Nanobody binding to a nuclear transport factor 2 family protein

The target was a nuclear transport factor 2 family protein from Nocardioides.

Target sequence: MAKSVAERHEIVERYLGLVASGTAAQIMELYAAEPTLEDPVGSAPRVGRAAVEEFYESIQDLETETTLREFHGSGDNAAAFAFDVVTKTGDLSVAVSAIEVMEFDDAGKITHMRAYWHADTDMTMS

Starting nanobody, numbered sequentially along the chain: DVQLQESGGGLVQAGGSLRLSCAASGSIDPNWARGWWRQAPGKEREFVARINEDGTEHLADSVKGRFTISIDSAENTLALQMNRLKPEDTAVYYCFAFRRKVYWGQGTQVTVSS

A model of the two together, with the target as the first chain:
Amino acid sequence: MAKSVAERHEIVERYLGLVASGTAAQIMELYAAEPTLEDPVGSAPRVGRAAVEEFYESIQDLETETTLREFHGSGDNAAAFAFDVVTKTGDLSVAVSAIEVMEFDDAGKITHMRAYWHADTDMTMS
Amino acid sequence: DVQLQESGGGLVQAGGSLRLSCAASGSIDPNWARGWWRQAPGKEREFVARINEDGTEHLADSVKGRFTISIDSAENTLALQMNRLKPEDTAVYYCFAFRRKVYWGQGTQVTVSS
């Protein structure tokens, strides 16, 4: 049976916590067997666990904070949420504000992730 | 990992031109935000120019009309054409690339004498 809206909310909070302070391997425990990832939407999609894991490996050593701003579950298998990611690089910080959409299988594993943001409007360096 | 290397800096008289280049090595996805920041002595790093994957450019107000940013996708190089240079443009110029994290070059010095 599909996960409830509340259960999907908890999965998203755990996901964002792992993006901030976890490893790629831990994040991949949240993903299904044949996932896809588009981040941002419009870039080349990553297909399959190896490609998705490589994405998270590329960011796992960054000093990062995440904030969930808004969450909406929909139907049996979807969520959309707004969040902020702030990373430090030397004495500069980079902030991205994004909307992310996830689809889940019945076990609550992420099957598809699409992140919506644009560097012109949603990325700030300070 | 990606490594960025700037070139083209140097000493130029006010009113002159320079062209900076930033070569990237390693695997680069064409969907990056790329650009230039600069840092003058005793000042914080300042935004100069950015170009998106679709070719849309953004320039700091202080350089609009004088600087142009472009990408040669065949060579995977970023360029900054700097015209009508002023002493206030004196700085170390850093290229950057961003998608989920920032990659910086080591910087190239531009010195504009009066």
């Amino acid at each position: 049976m599909a996960k409830s809206v509340a259960e999907r909310h908890e999965i998203v909070e755990r996901y964002l916590g792992l993006v901030a302070s976890g490893t790629a391997a831990q994040i991949m425990e949240l993903y299904a067997a044949e996932p896809t990832l588009e981040d941002p939407v419009g870039s080349a999609p990553r297909v399959g666990r190896a490609a998705v894991e490589e994405f998270y490996e590329s960011i796992q050593d960054l000093e990062t904070e995440t904030t969930l701003r808004e969450f909406h579950g929909s139907g049996d298998n979807a969520a959309a949420f707004a969040f902020d990611v702030v990373t430090k690089t030397g004495d500069l910080s980079v902030a991205v504000s994004a909307i992310e959409v996830m689809e889940f299988d019945d076990a609550g594993k992420i099957t598809h992730m699409r992140a919506y943001w644009h560097a012109d409007t949603d990325m700030t360096m300070s | 990992d990606v490594q960025l290397q700037e070139s083209g800096g140097g000493l130029v008289q006010a009113g002159g031109s320079l062209r900076l280049s930033c070569a990237a090595s390693g695997s680069i996805d064409p969907n990056w935000a790329r650009g230039w920041w600069r840092q003058a002595p005793g000042k914080e790093r300042e935004f100069v120019a950015r170009i998106n994957e679709d070719g849309t450019e953004h320039l700091a107000d202080s350089v609009k009309g004088r600087f142009t940013i472009s990408i040669d996708s065949a060579e995977n190089t970023l360029a900054l054409q700097m015209n009508r240079l002023k002493p206030e443009d004196t700085a170390v110029y850093y290229c950057f690339a961003f998608r989920r994290k920032v990659y910086w070059g080591q910087g190239t010095q531009v010195t504009v004498s009066s």

All structures and binding outcomes here were predicted by computer, and none was measured.

Round 1. The first replacement was R to Y at position 100, in the binder's CDR3, where the arginine lay against target F55 and I59. Introducing it increased the predicted affinity, and this design became the incumbent. The tyrosine kept those contacts and reached target D39, although binder R99 lost a hydrogen bond to target S43. A ring probably suited this largely hydrophobic patch better than a flexible, charged chain.

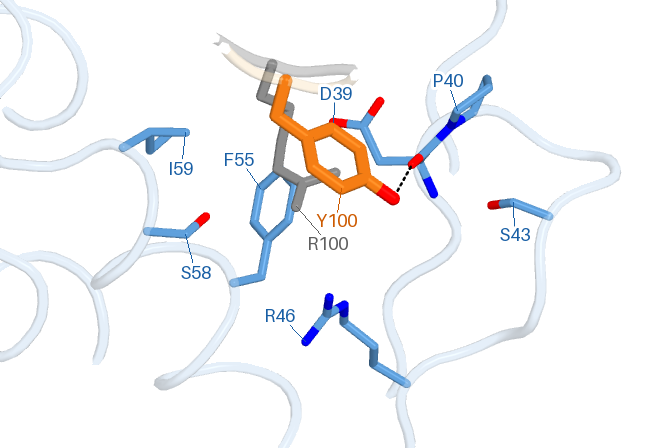
R to Y at position 100 near target D39, F55 and I59, with the old side chain gray, the new one orange and target residues blue. The close-ups each come from a single predicted structure, whose polar contacts are dashed; a bond that most other predictions lack is treated as absent in the text.

Round 2. The replacement was F to W at position 98, in CDR3, where the phenylalanine nestled among target V94, V96, W117 and M123. Taken on its own, it appeared to disfavor predicted binding strongly, and the incumbent stayed. The complex could not be modelled reliably, so overcrowding by the larger ring was only a possible explanation.

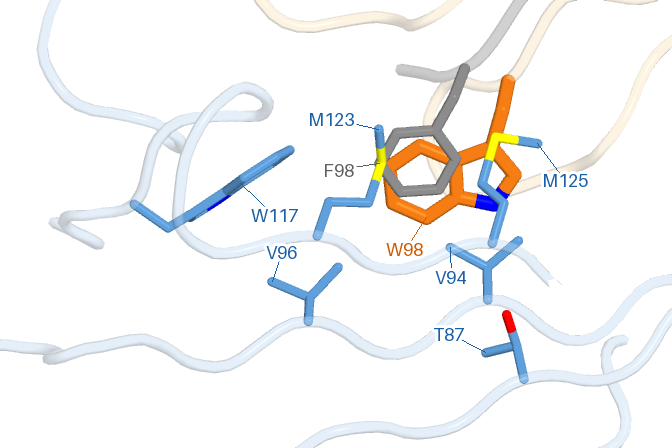
F to W at position 98, with target V94, V96, W117 and M123.

Round 3. In CDR1, A to K at position 33 replaced a residue that just grazed target A119 and M123. With it applied, predicted binding was reduced, and the alanine was retained. No dependable binding geometry emerged, though a long, charged chain may have been hard to accommodate there.

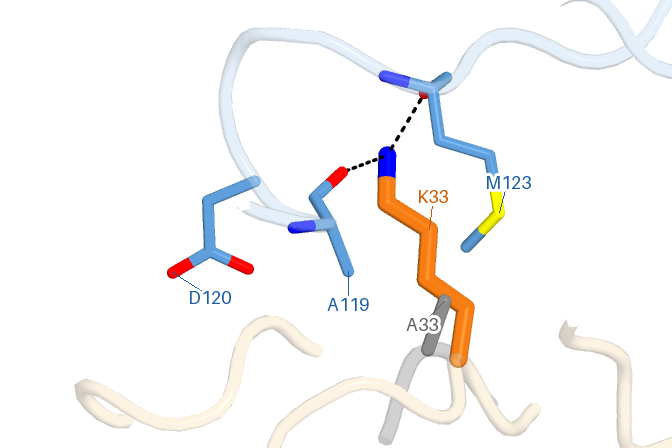
A to K at position 33, with target A119, D120 and M123.

Round 4. F to H at position 98 again changed the binder ring lying among target V94, V96, W117 and M123. Introducing it greatly decreased the predicted affinity, and the incumbent stood. The binder's placement was uncertain, but a smaller, polar ring was plausibly a poor match for these hydrophobic neighbors.

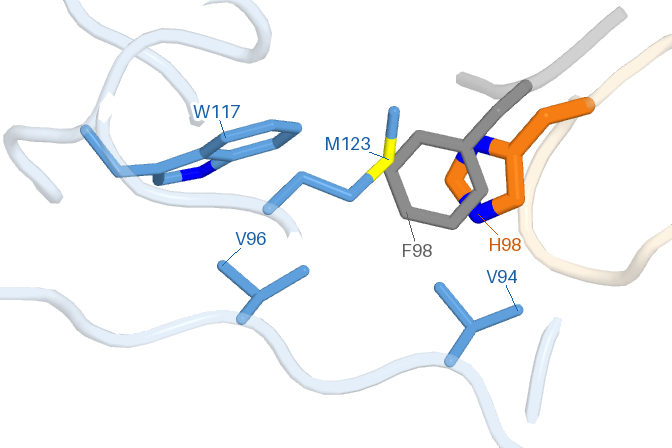
F to H at position 98, with target V94, V96, W117 and M123.

Round 5. Next came R to W at position 99, in CDR3, where the arginine only brushed target W117. By itself, this appeared to disfavor binding in the prediction, and it was dropped. The tryptophan rested against target P40, F55 and W117, so the added contact did not explain the decline.

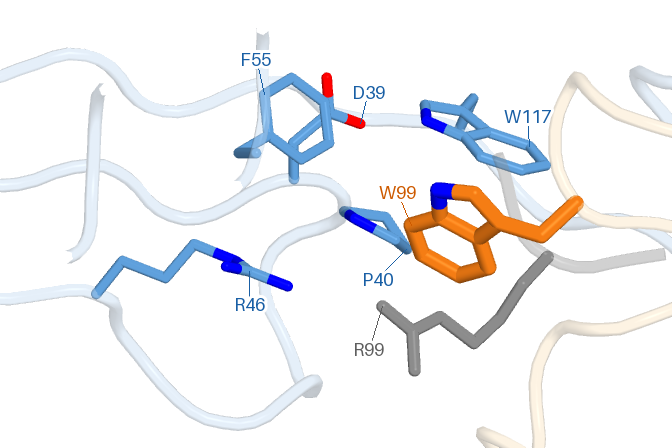
R to W at position 99, with target P40, F55 and W117.

Round 6. N to T at position 52 altered a CDR2 residue lying against target D120. With it applied, predicted binding was enhanced, and the new incumbent carried both T52 and Y100. The threonine still touched D120, while binder V102 gained contact with target V94 and binder D54 no longer sat close to the like-charged D120. The compact side chain may have let the loop settle more comfortably.

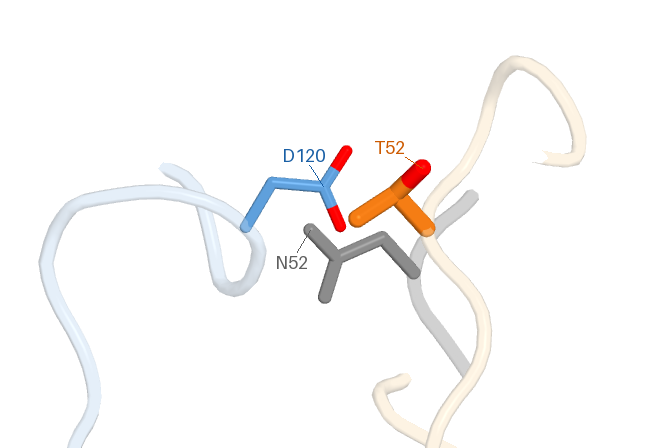
N to T at position 52, with target D120.

Round 7. The same CDR2 site, with its threonine against target D120, then received T to F at position 52. Introducing this sharply decreased the predicted affinity, so T52 remained. The phenylalanine also touched D120, but a bulky nonpolar ring was probably a poor partner for a carboxylate that needed water or hydrogen bonds.

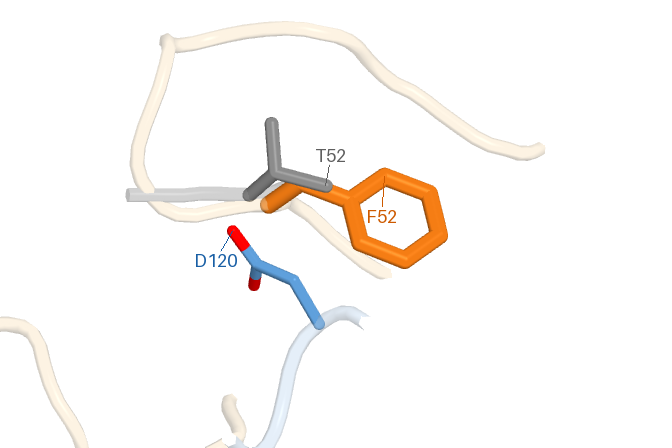
T to F at position 52, with target D120.

Round 8. The replacement was R to Y at position 99. In the incumbent, this arginine touched target P40 and hydrogen-bonded to target S43. Taken alone, the change appeared to disfavor predicted binding and was not kept. The tyrosine contacted target D39, P40, F55 and W117 and bonded to the D39 backbone. Binder D29, R50 and Y100 also gained interactions, but binder E53 lost its hold on target H118 and D120. As with tryptophan, a ring here may have cost more in overall fit than it added locally.

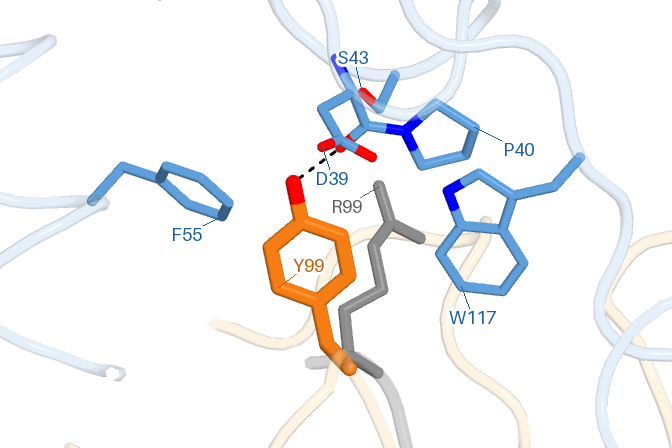
R to Y at position 99, with target D39, P40, S43, F55 and W117.

Round 9. F to I at position 96 changed a CDR3 residue resting on target M125. With it applied, predicted binding was much reduced, and the incumbent was unchanged. The isoleucine still touched M125 and binder R99 reached target W117, but binder W104 lost contact with M125. The flat ring had probably helped organize the aromatic cluster around that methionine.

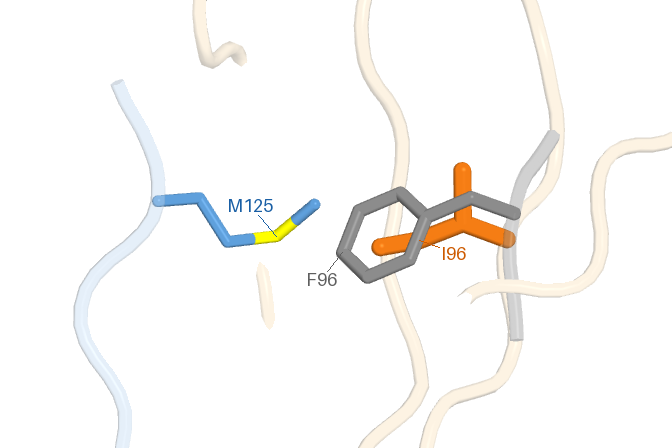
F to I at position 96, with target M125.

Round 10. In CDR2, R to F at position 50 removed an arginine that hydrogen-bonded to the backbone of target A119. Introducing it lowered the predicted affinity substantially, and it was discarded. The phenylalanine lay against target M123 and M125, and binder F47 and T52 gained contacts. However, binder W37 parted from M125, and binder E53 from target H118. The new hydrophobic contact apparently could not substitute for a polar anchor to the backbone.

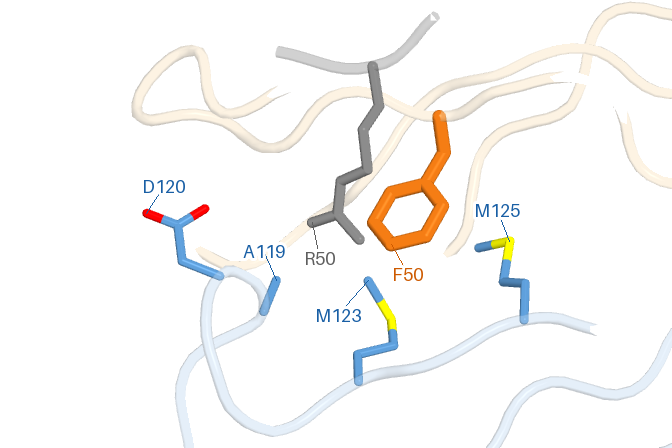
R to F at position 50, with target A119, D120, M123 and M125.

Round 11. The replacement was Y to F at position 100. By then, the binder's tyrosine touched target D39, P40, F55 and W117 and hydrogen-bonded to the D39 backbone. On its own, the change appeared roughly neutral for predicted binding, and Y100 stayed. The phenylalanine kept the same neighbors without the hydrogen bond, suggesting that the ring mattered more than the hydroxyl.

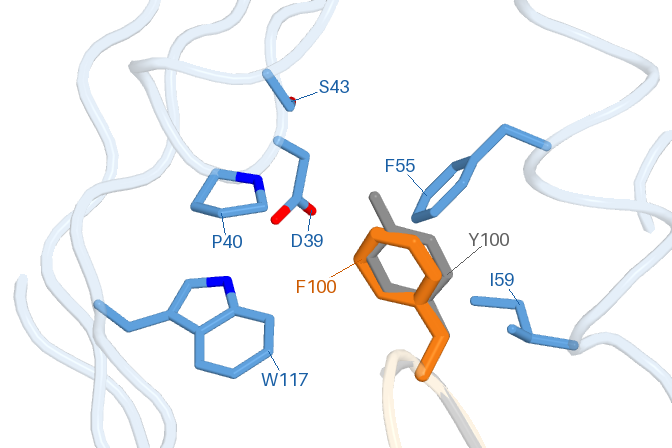
Y to F at position 100, with target D39, P40, F55 and W117.

Round 12. F to M at position 98 put a flexible chain in place of the ring among target V94, V96, W117 and M123. With it applied, predicted binding fell steeply, and F98 was retained. The methionine touched target V94, M123 and M125 but missed V96 and W117. Binder Y100 rearranged its contacts, and binder V102 lost V94. Hydrophobicity alone seemed insufficient without the shape of the phenyl ring.

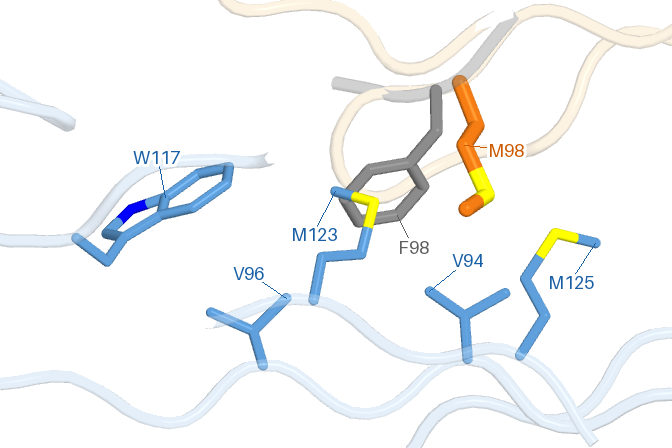
F to M at position 98, with target V94, V96, W117, M123 and M125.

Round 13. In CDR1, N to G at position 31 removed a side chain that leaned on target P40. Introducing it increased the predicted affinity, and G31 joined T52 and Y100 in the incumbent. The glycine made only glancing contact with target A119, which did not account for the gain. Less bulk or greater backbone freedom may have helped the loop.

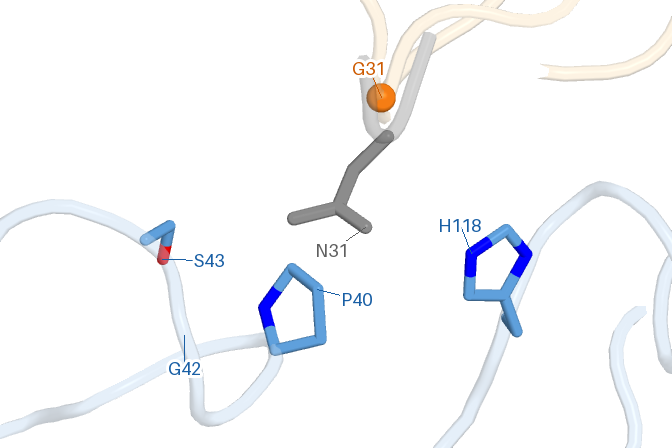
N to G at position 31, with target P40, G42, S43 and H118.

Round 14. F to W at position 98 was tried on the updated incumbent, whose phenylalanine still sat among target V94, V96, W117 and M123. Taken on its own, it appeared to disfavor predicted binding heavily and was set aside. This time the tryptophan could be placed, and it kept the same neighbors. Binder T52, T56 and Y100 gained contacts, but binder E53 lost its bonds to target H118 and D120. The larger ring may have nudged the binder out of its preferred seating.

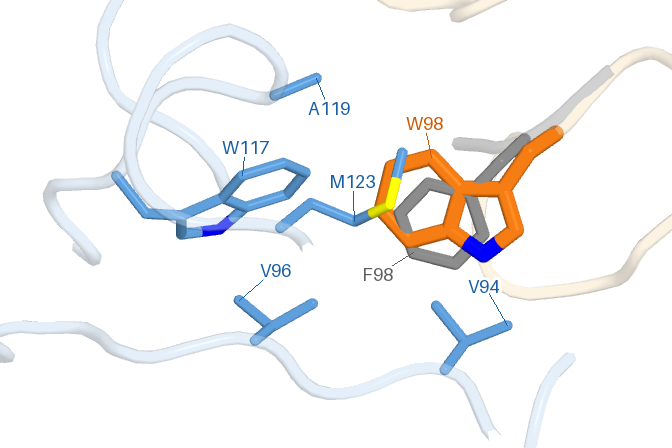
F to W at position 98, with target V94, V96, W117 and M123.

Round 15. E to Q at position 53 neutralized a CDR2 glutamate that lay against target H118 and hydrogen-bonded to it. The residue also bonded through its backbone to target D120, despite their like charges. With the replacement applied, predicted binding was greatly reduced, and E53 stayed. The glutamine kept the H118 contact and the backbone bond but lost the hydrogen bond to H118. Binder Y100 gained target I59, while binder R50 and W104 lost bonds to target M123 and T89, respectively. Pairing with the histidine probably outweighed any repulsion from D120.

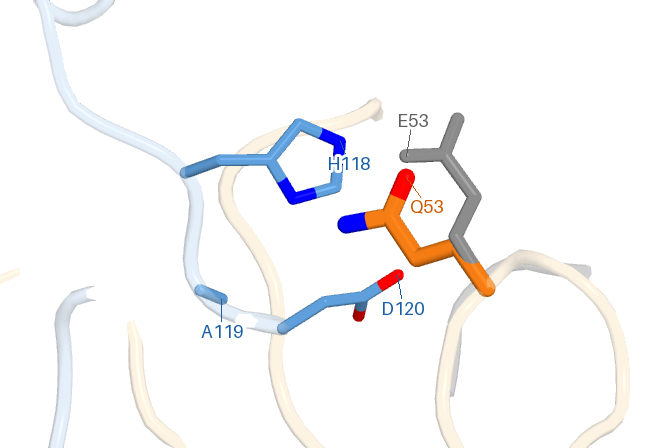
E to Q at position 53, with target H118, A119 and D120.

Round 16. D to S at position 54 changed a CDR2 residue with no persistent target contact. Introducing it markedly decreased the predicted affinity, and the incumbent held. The serine hydrogen-bonded to target D120, but the binder shifted. Its W32 and A33 gained contacts, while its R50 lost bonds to the target backbone and its E53 lost the bond to H118. The aspartate may have helped indirectly by maintaining the loop's shape.

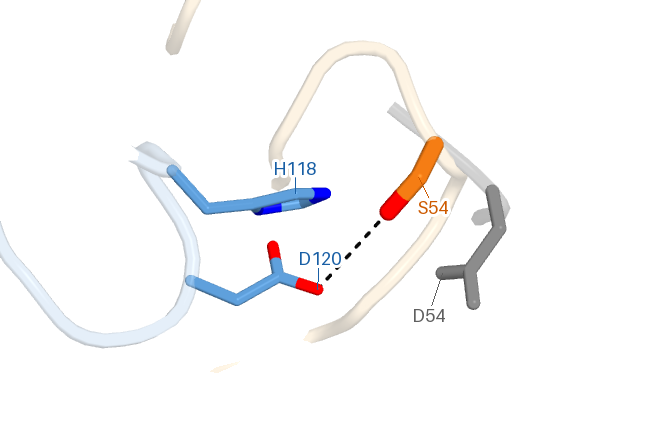
D to S at position 54, with target H118 and D120 and the old binder superimposed on the new pose.

Round 17. Y to H at position 100 replaced the binder ring that touched target D39, P40, F55 and W117 and bonded to the D39 backbone. By itself, it appeared about neutral for predicted binding, and the tyrosine was kept. The histidine lost P40 and W117, but retained F55 and its D39 interactions and added another hydrogen bond to D39. That polar gain may have offset the smaller contact area.

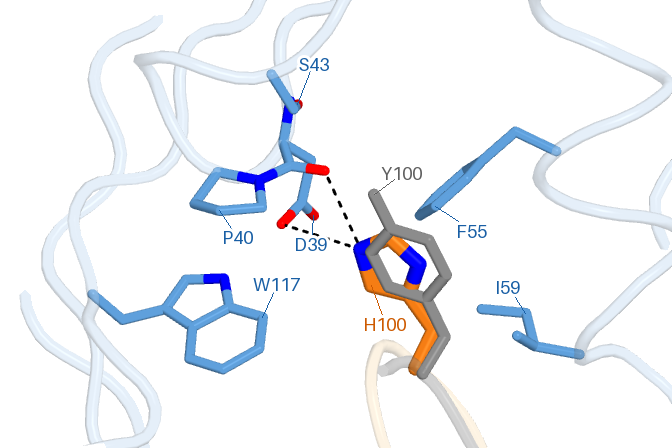
Y to H at position 100, with target D39, P40, F55 and W117.

The best design was the incumbent from round 13, carrying N to G at position 31, N to T at position 52 and R to Y at position 100. Its predicted binding was far better than that of the starting nanobody, and its interface was modelled with confidence.

Final sequence: DVQLQESGGGLVQAGGSLRLSCAASGSIDPGWARGWWRQAPGKEREFVARITEDGTEHLADSVKGRFTISIDSAENTLALQMNRLKPEDTAVYYCFAFRYKVYWGQGTQVTVSS

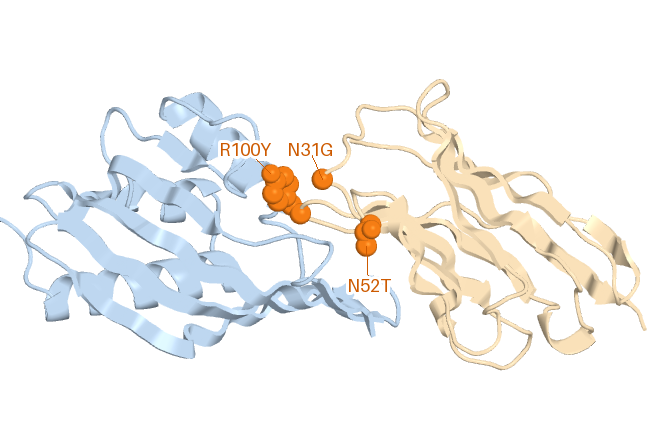
The whole final complex, with the target pale blue, the binder pale orange and side chains differing from the start as orange spheres.

The predictions favored a closely fitted hydrophobic core against the target's strands. Binder F98 sat among target V94, V96, W117 and M123, where larger, more polar and more flexible substitutes all fared much worse. Binder F96, also preferred as a phenylalanine, surrounded target M125 together with V102 and framework W37 and W104, although those last three were never varied. Beside target D39 and F55, position 100 favored a ring over arginine, with tyrosine, phenylalanine and histidine about equal.

Around the target loop from H118 to D120, the predictions favored polar partners: binder R50 for the backbone of target A119 and M123, E53 for H118, and a compact threonine at position 52 against D120. They also favored keeping binder D54 despite its lack of steady contact, and small residues in CDR1, namely G31 and A33. The changes to avoid were aromatic rings at binder positions 50, 52 and 99, lysine at 33, and loss of the acidic side chains at 53 and 54. Extra contacts often came with poorer predicted binding, particularly when the bond between binder E53 and target H118 was lost.